# Side-chain requirements for a nanobody against a Capnocytophaga antitoxin

A helical surface that mixes exposed hydrophobic side chains with acidic and basic ones poses a double problem: a binder must cover the nonpolar area while finding partners for the charges it shields from water. Such a site is the target here, on a ribbon-helix-helix antitoxin protein from Capnocytophaga, and the binder is a 122-residue nanobody. Structures and effects alike are computed, from comparisons of predicted interfaces, and none is measured.

Target sequence: MLLEEEFEKALSLKEEPKSSLLMIDLVLLARSENISDKEIKATLRHLFVKYYEEGNNNNGESRDKADKIADLLDAIEYDRV

Starting nanobody: QVQLQESGGGLVQAGDSLRLSCTTSGSTFSINIMGWFRQAPGEEREFGASIMDDDGALYADSVKGRFTISRDNAKNTVYLQMNSLKAEDTAVYYCAAGRSIRSIFTDERDYWGQGTQVTVSS

Computed backbone of the complex, before any changes:
């Protein structure tokens, strides 16, 4: 499965809102390919922990990535995406 | 409005197992995630494991394969089964609960227990 890799590519983009919009587009694309919201959320939750732990080492970019993932997870949980 | 009570900590030998319990009481309407964090003396609190409403579980790399998180909704209790314990697992273990993954991973406005000490001697 390429979903984790695609999210990581989007998170590596420095330009906002392009990075955040691509993350949303990836959720919509994953759904169109019949990937369940459970699997999408599991992938995002795994990435959140990865970047959260990296951010604890004074890595501001990893903290920003974790925050974007958390925002997207909230949007999925509250049916805003 | 939510209270968390940890139990099951103690002094054990390396290689032993322990099971921690965290029982919730009060209004749990907005709780979507529960988890365990730990803090060794002189270190920052670190993530251990979490369980979501859909029973999805997440683990820190340092505990994968040794720790298992589970839930008994009838008892309002989350368990952390800790196997193959190492001296490095010595810490105060805190139960946490929150609305979202962000809420329990930050120190702001989430629910925490008082902690239970786990000491693993060699």
């Amino acid at each position: 499965m390429l979903l984790e890799e695609e999210f990581e590519k989007a998170l590596s983009l420095k330009e906002e809102p392009k990075s955040s919009l691509l993350m949303i587009d990836l959720v919509l694309l994953a759904r169109s390919e019949n990937i369940s919201d459970k699997e999408i959320k599991a992938t995002l939750r795994h990435l959140f922990v990865k970047y959260y732990e990296e951010g604890n080492n004074n890595n501001g970019e990893s903290r920003d990535k974790a925050d974007k993932i958390a925002d997207l997870l909230d949007a999925i949980e509250y049916d805003r995406v | 409005q939510v209270q968390l009570q940890e139990s099951g900590g103690g002094l054990v030998q390396a290689g032993d197992s322990l099971r921690l319990s965290c029982t919730t009481s009060g209004s749990t309407f907005s709780i979507n995630i529960m988890g365990w964090f730990r803090q060794a003396p002189g270190e920052e609190r670190e993530f251990g494991a979490s369980i979501m409403d859909d029973d999805g579980a997440l683990y820190a790399d340092s505990v994968k394969g040794r720790f298992t998180i589970s839930r008994d909704n009838a008892k309002n209790t989350v368990y952390l089964q800790m196997n193959s314990l190492k001296a490095e697992d010595t810490a105060v273990y805190y139960c946490a609960a929150g609305r979202s993954i962000r809420s329990i991973f930050t120190d702001e406005r989430d629910y925490w227990g008082q902690g239970t000490q786990v000491t693993v001697s060699s």

Numbering is sequential along each chain and follows no antibody scheme. Initially, the binder's CDR2 residues Met52, Asp54 and Leu58 surround target Arg45, and framework Phe47 rests on target Val49. In CDR3, Ile101 and Phe105 meet target Phe48, while Arg102 pairs with target Asp71 and Asp74. Each mutant is built on and compared with the baseline, the best design so far.

## CDR3 near target Asp74 and Tyr78

The R99S mutant is expected to bind on par with the baseline. Binder Arg99 only grazes target Tyr78, so little is apparently lost with serine, which has no stable contact. Elsewhere, binder Leu58 reaches target His46.

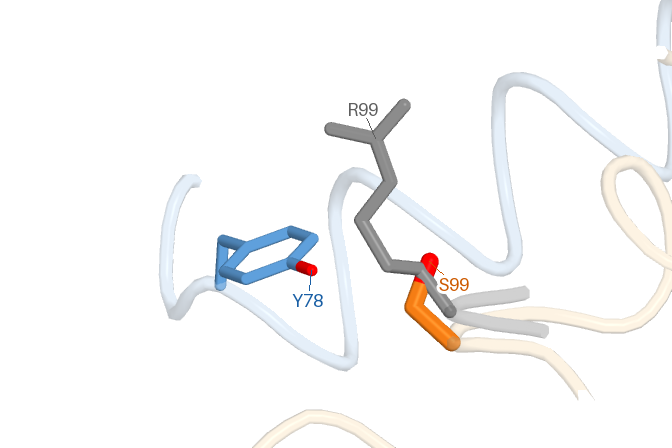
R99S near target Tyr78, with the old side chain gray, the new one orange and target residues blue. Dashes in these pictures mark polar contacts in a single prediction; some don't hold up in repeat predictions, and the text doesn't count them.

After S100N, the predicted affinity is about the same. The amide turns a marginal contact with target Asp74 into a hydrogen bond, which may merely replace bonds to water. The starting design remains the baseline.

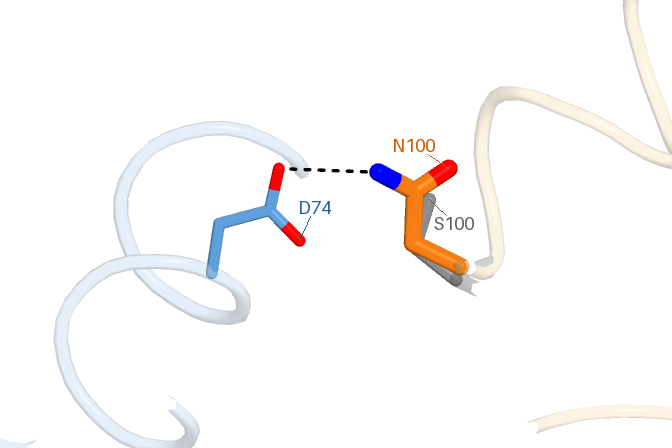
S100N beside target Asp74.

## CDR2 and the interface periphery

Carrying G56D, the binder is predicted to attach far more firmly. Gly56 has no lasting contact, whereas aspartate lies against target Ala42 and forms a salt bridge with Arg45. Complementing this basic patch from an unused position plausibly explains the gain, and G56D enters the baseline.

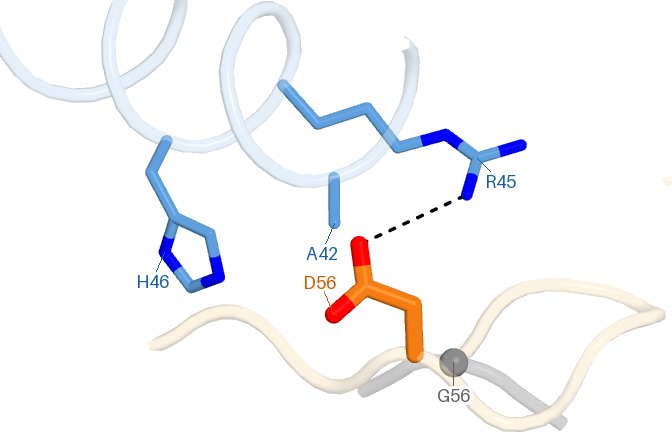
G56D with target Ala42, Arg45 and His46.

On this background, R99S leaves modelled target engagement comparable to the baseline. Neither arginine nor serine holds a contact, and Arg99 stays.

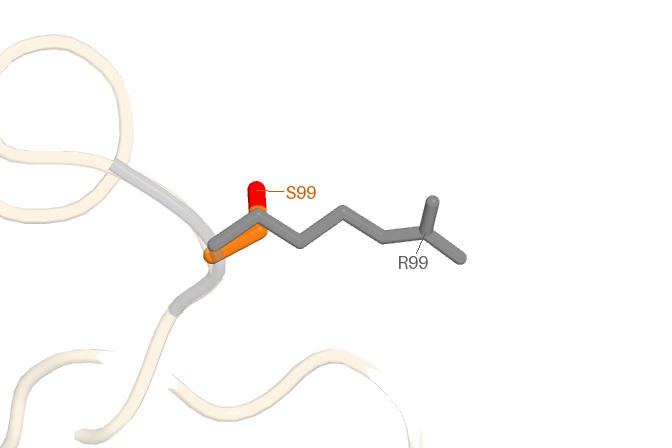
R99S, with no target residue close enough to draw.

The A57L complex is computed to be about as tight as the baseline. Neither side chain engages the target, so the added hydrophobic bulk seems to go unused and is not retained.

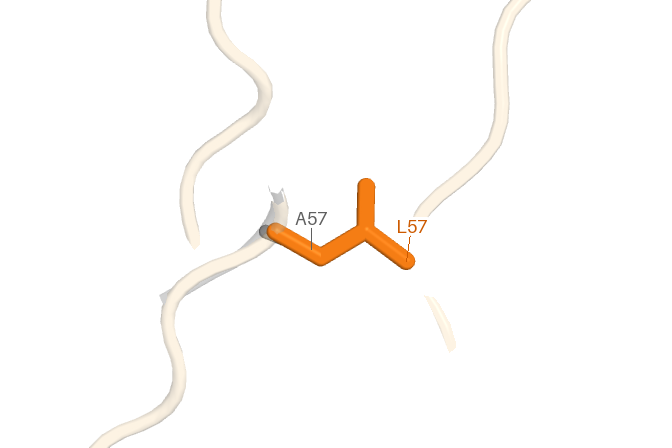
A57L, with no target residue within drawing range.

## Around target Val49

For F105Y, the prediction is much worse binding. Tyrosine preserves phenylalanine's packing against target Phe48 and Tyr52 and the backbone hydrogen bond to Tyr52, and it also touches Val49. These contacts do not explain the loss, though the hydroxyl may be costly to bury.

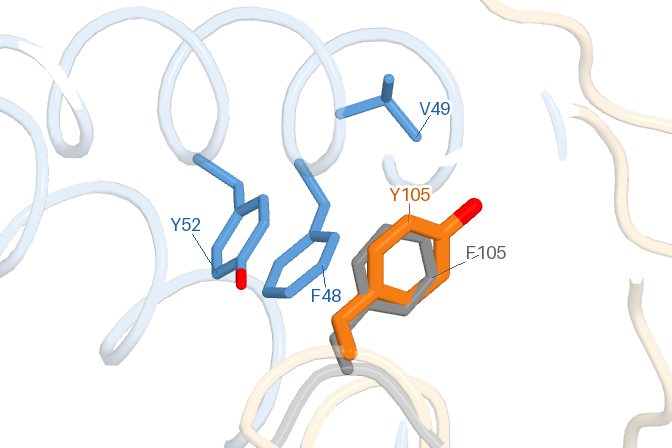
F105Y with target Phe48, Val49 and Tyr52.

The L58Y mutant is expected to bind far more weakly than the baseline. Leucine lies against target Arg45 and Val49; tyrosine still meets Val49 and hydrogen-bonds to Arg45, but the pose shifts, perhaps to accommodate the ring. Although CDR3 gains contacts, binder Phe47 leaves target Val49 and binder Asp56 leaves target Ala42.

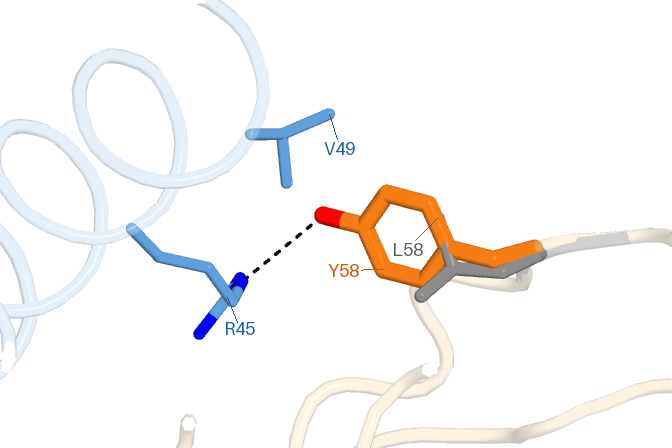
L58Y with target Arg45 and Val49, the old binder superimposed on the new pose.

## Loop positions flanking the contact surface

After T106G, the predicted affinity is higher, and the substitution is carried forward. Neither residue contacts the target steadily, but binder Asp54 now touches target Lys38, binder Asp56 hydrogen-bonds to target His46, and binder Asp61 gains a backbone hydrogen bond to target Glu53. Glycine's conformational freedom may let the nanobody settle more closely.

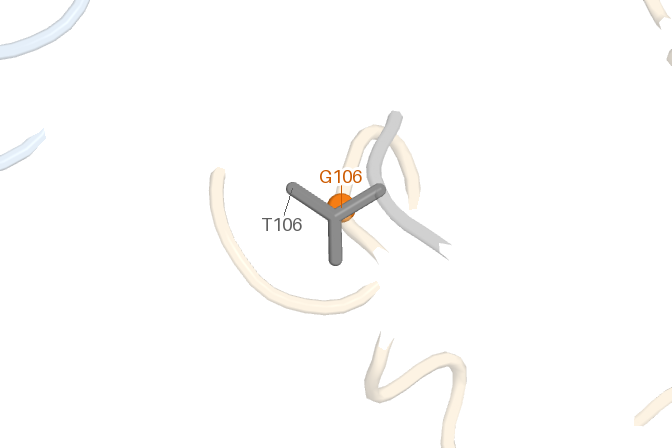
T106G, with no target residue near enough to show.

Carrying D53S, the binder is modelled as attaching with similar firmness. Position 53 lacks a stable target partner either way, and the baseline is unchanged.

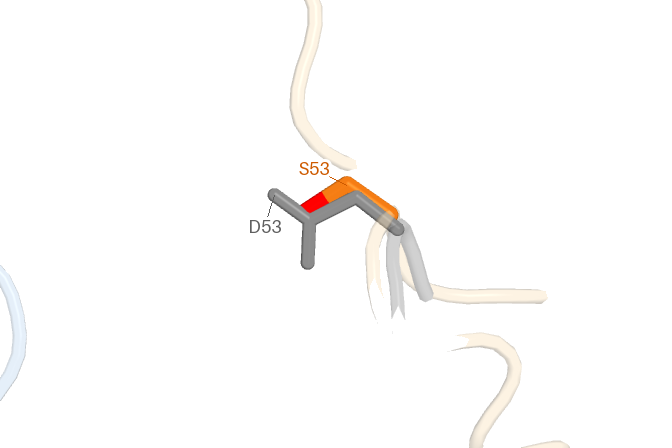
D53S, with no target residue close enough to draw.

## The patch around target Arg45

D56W greatly reduces predicted target engagement. Tryptophan lies against target Arg45 but gives up aspartate's salt bridge, its hydrogen bond to His46 and its contact with Ala42. Binder Phe47, Met52 and Asp54 also lose packing, suggesting that bulk compounds the loss of charge despite new CDR3 contacts.

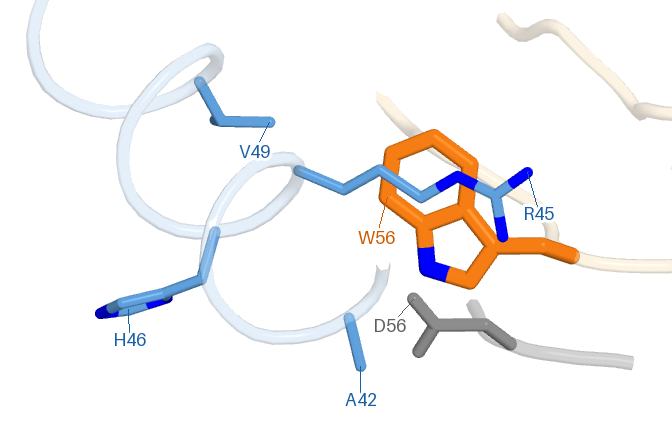
D56W with target Ala42, Arg45, His46 and Val49.

The L58D complex is computed to be far less tight than the baseline. Aspartate forms a salt bridge with target Arg45 but abandons leucine's packing against His46 and Val49, while binder Asp54 loses its own bridge to Arg45. The new carboxylate probably competes for an arginine that is already paired, at the cost of a useful nonpolar contact.

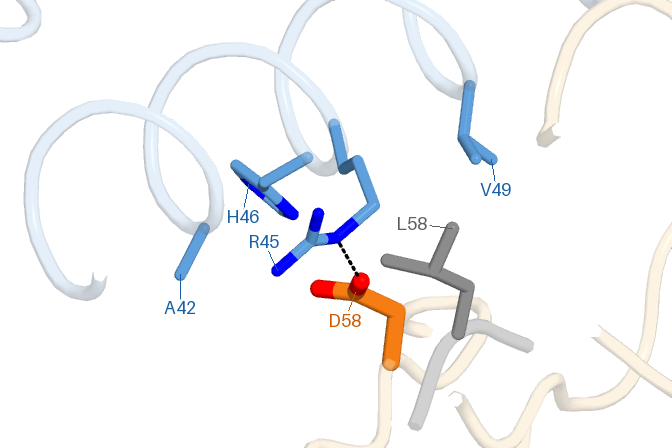
L58D with target Ala42, Arg45, His46 and Val49.

For M52F+D56G+L58I, the prediction is little change, so the baseline stands. Phe52 contacts target Arg45 as methionine does, Ile58 keeps target Arg45 and Val49 but not His46, and Gly56 gives up the aspartate's interactions. New contacts, including binder Asp54 with target Lys41 and binder Asn32 with target Tyr78, may compensate, but the individual effects cannot be separated.

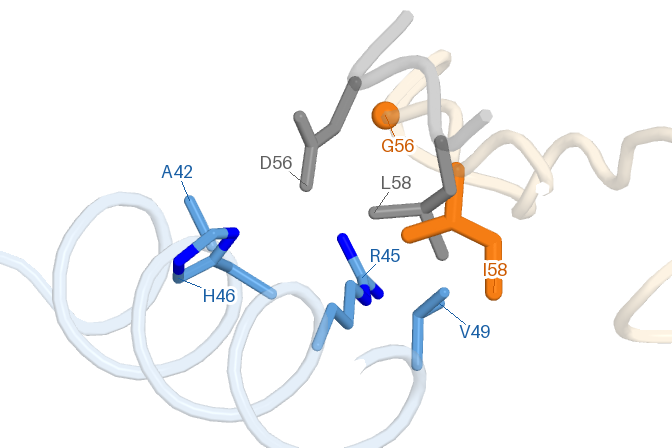
L58I and D56G with target Ala42, Arg45, His46 and Val49.

## The aromatic patch and its charged border

The A57G+Y59Q+S100W mutant is expected to bind far more weakly. The original residues only brush target His46, Val49 and Asp74, respectively. The mutant cannot be placed reliably on the target, so contacts offer no explanation and no single substitution can be blamed.

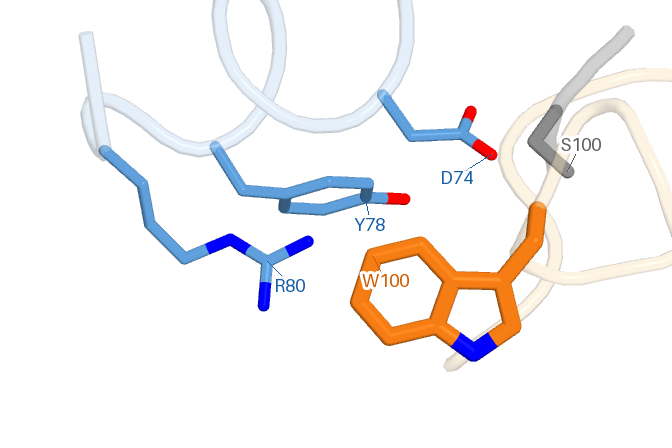
S100W with target Asp74, Tyr78 and Arg80.

After F105M, the predicted affinity is much lower. Methionine still touches target Phe48 and Tyr52 and adds a backbone hydrogen bond to Tyr52, while binder Asp56 loses its bond to target His46. A flexible chain may cover the aromatic patch less effectively than a ring, although the contacts say little about so large a drop.

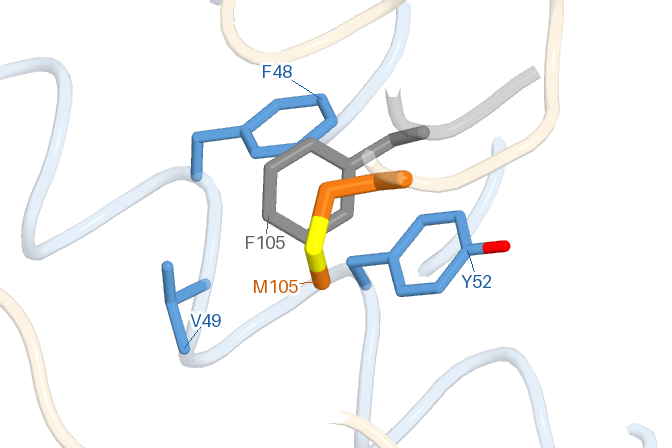
F105M with target Phe48, Val49 and Tyr52.

Carrying M52F+D53S+F105E, the binder is predicted to attach more firmly, and all three substitutions join the baseline. Phe52 maintains the contact with target Arg45, and position 53 stays out of the interface. Glu105 retains packing against target Phe48 and Tyr52 and adds a salt bridge to Arg63, despite approaching the like-charged Asp67. Binder Ile104 now covers the same aromatic pair. These changes suggest a role for Glu105, but this mutant does not isolate it.

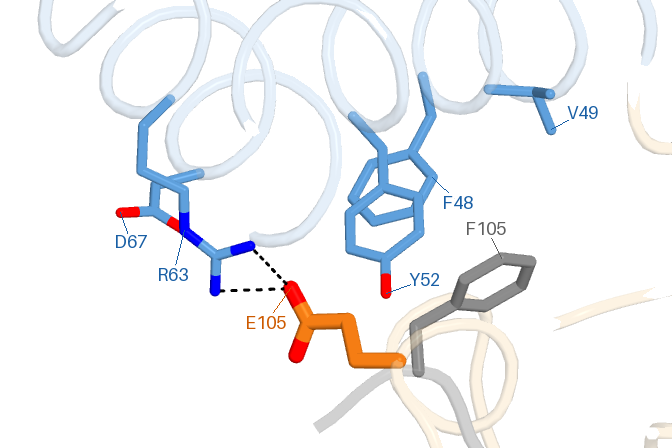
F105E with target Phe48, Val49, Tyr52, Arg63 and Asp67.

F52A+A57P+E105F sharply reduces modelled target engagement. Ala52 scarcely reaches target Arg45, and Phe105 keeps the aromatic contacts but cannot form the salt bridge to target Arg63. Pro57, like the alanine it replaces, holds no contact, though it may strain CDR2. Any of these changes could contribute.

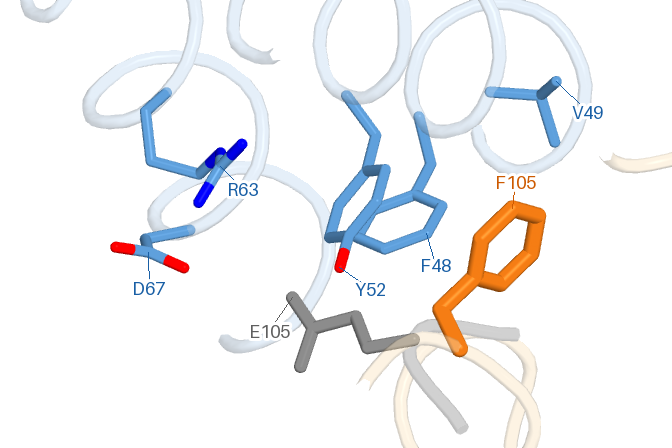
E105F with target Phe48, Val49, Tyr52, Arg63 and Asp67.

The S100P complex is computed to be far less tight, and its binding geometry is uncertain. Binder Ser100 only skims target Asp74, so a disturbance of the CDR3 backbone by proline is a likelier cause than loss of that contact.

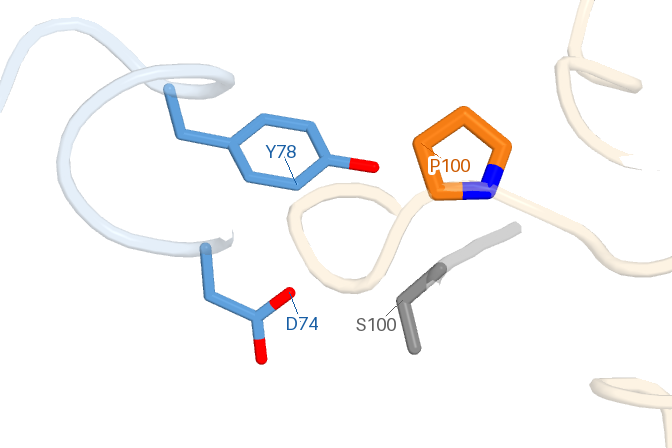
S100P with target Asp74 and Tyr78, the mutant superimposed on the earlier design's pose.

For E105L, the prediction is worse binding. Leucine preserves contact with target Phe48 and Tyr52 but forfeits the salt bridge to Arg63. Among other changes, binder Ile104 leaves target Tyr52 and binder Phe47 leaves target Val49. This single substitution supports the inference that glutamate contributes more than packing, and Glu105 stays.

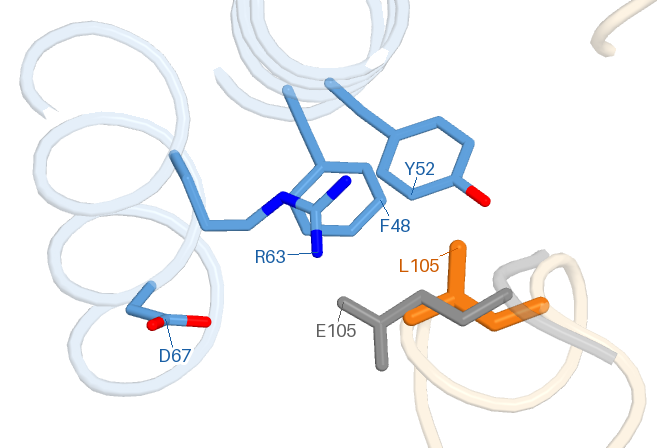
E105L with target Phe48, Tyr52, Arg63 and Asp67.

## The interface as a whole

The best design is M52F+D53S+G56D+F105E+T106G. Its interface is modelled with confidence, and it is predicted to bind far better than the starting nanobody.

Final sequence: QVQLQESGGGLVQAGDSLRLSCTTSGSTFSINIMGWFRQAPGEEREFGASIFSDDDALYADSVKGRFTISRDNAKNTVYLQMNSLKAEDTAVYYCAAGRSIRSIEGDERDYWGQGTQVTVSS

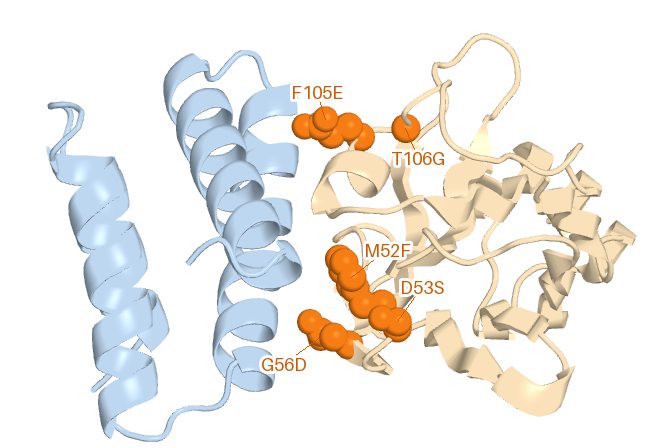
The final complex, with the target pale blue, the binder pale orange and side chains that differ from the start as orange spheres.

Around target Arg45, the predictions favor a mixture of acidic and nonpolar binder residues. Asp54 and Asp56 supply charge, Phe52 lies against the arginine, and an aliphatic side chain at 58 joins Phe47 in covering target Val49. Asp56 is strongly favored as a single substitution, although one combination performs comparably without it.

In CDR3, the favored design covers target Phe48, Tyr52, Ala70 and Leu73 with Ile101 and Ile104, and pairs Arg102 with target Asp67 and Asp71; these binder positions are not tested by substitution. Position 105 appears best served by glutamate, which both touches the aromatic patch and reaches target Arg63, while phenylalanine is preferred to tyrosine or methionine. Glycine is favored over threonine at 106, probably through loop conformation.

The predictions argue against tryptophan at binder position 56, tyrosine or aspartate at 58, and proline at 100, where a small polar residue suffices. A new hydrogen bond or salt bridge appears most useful when the surrounding packing survives.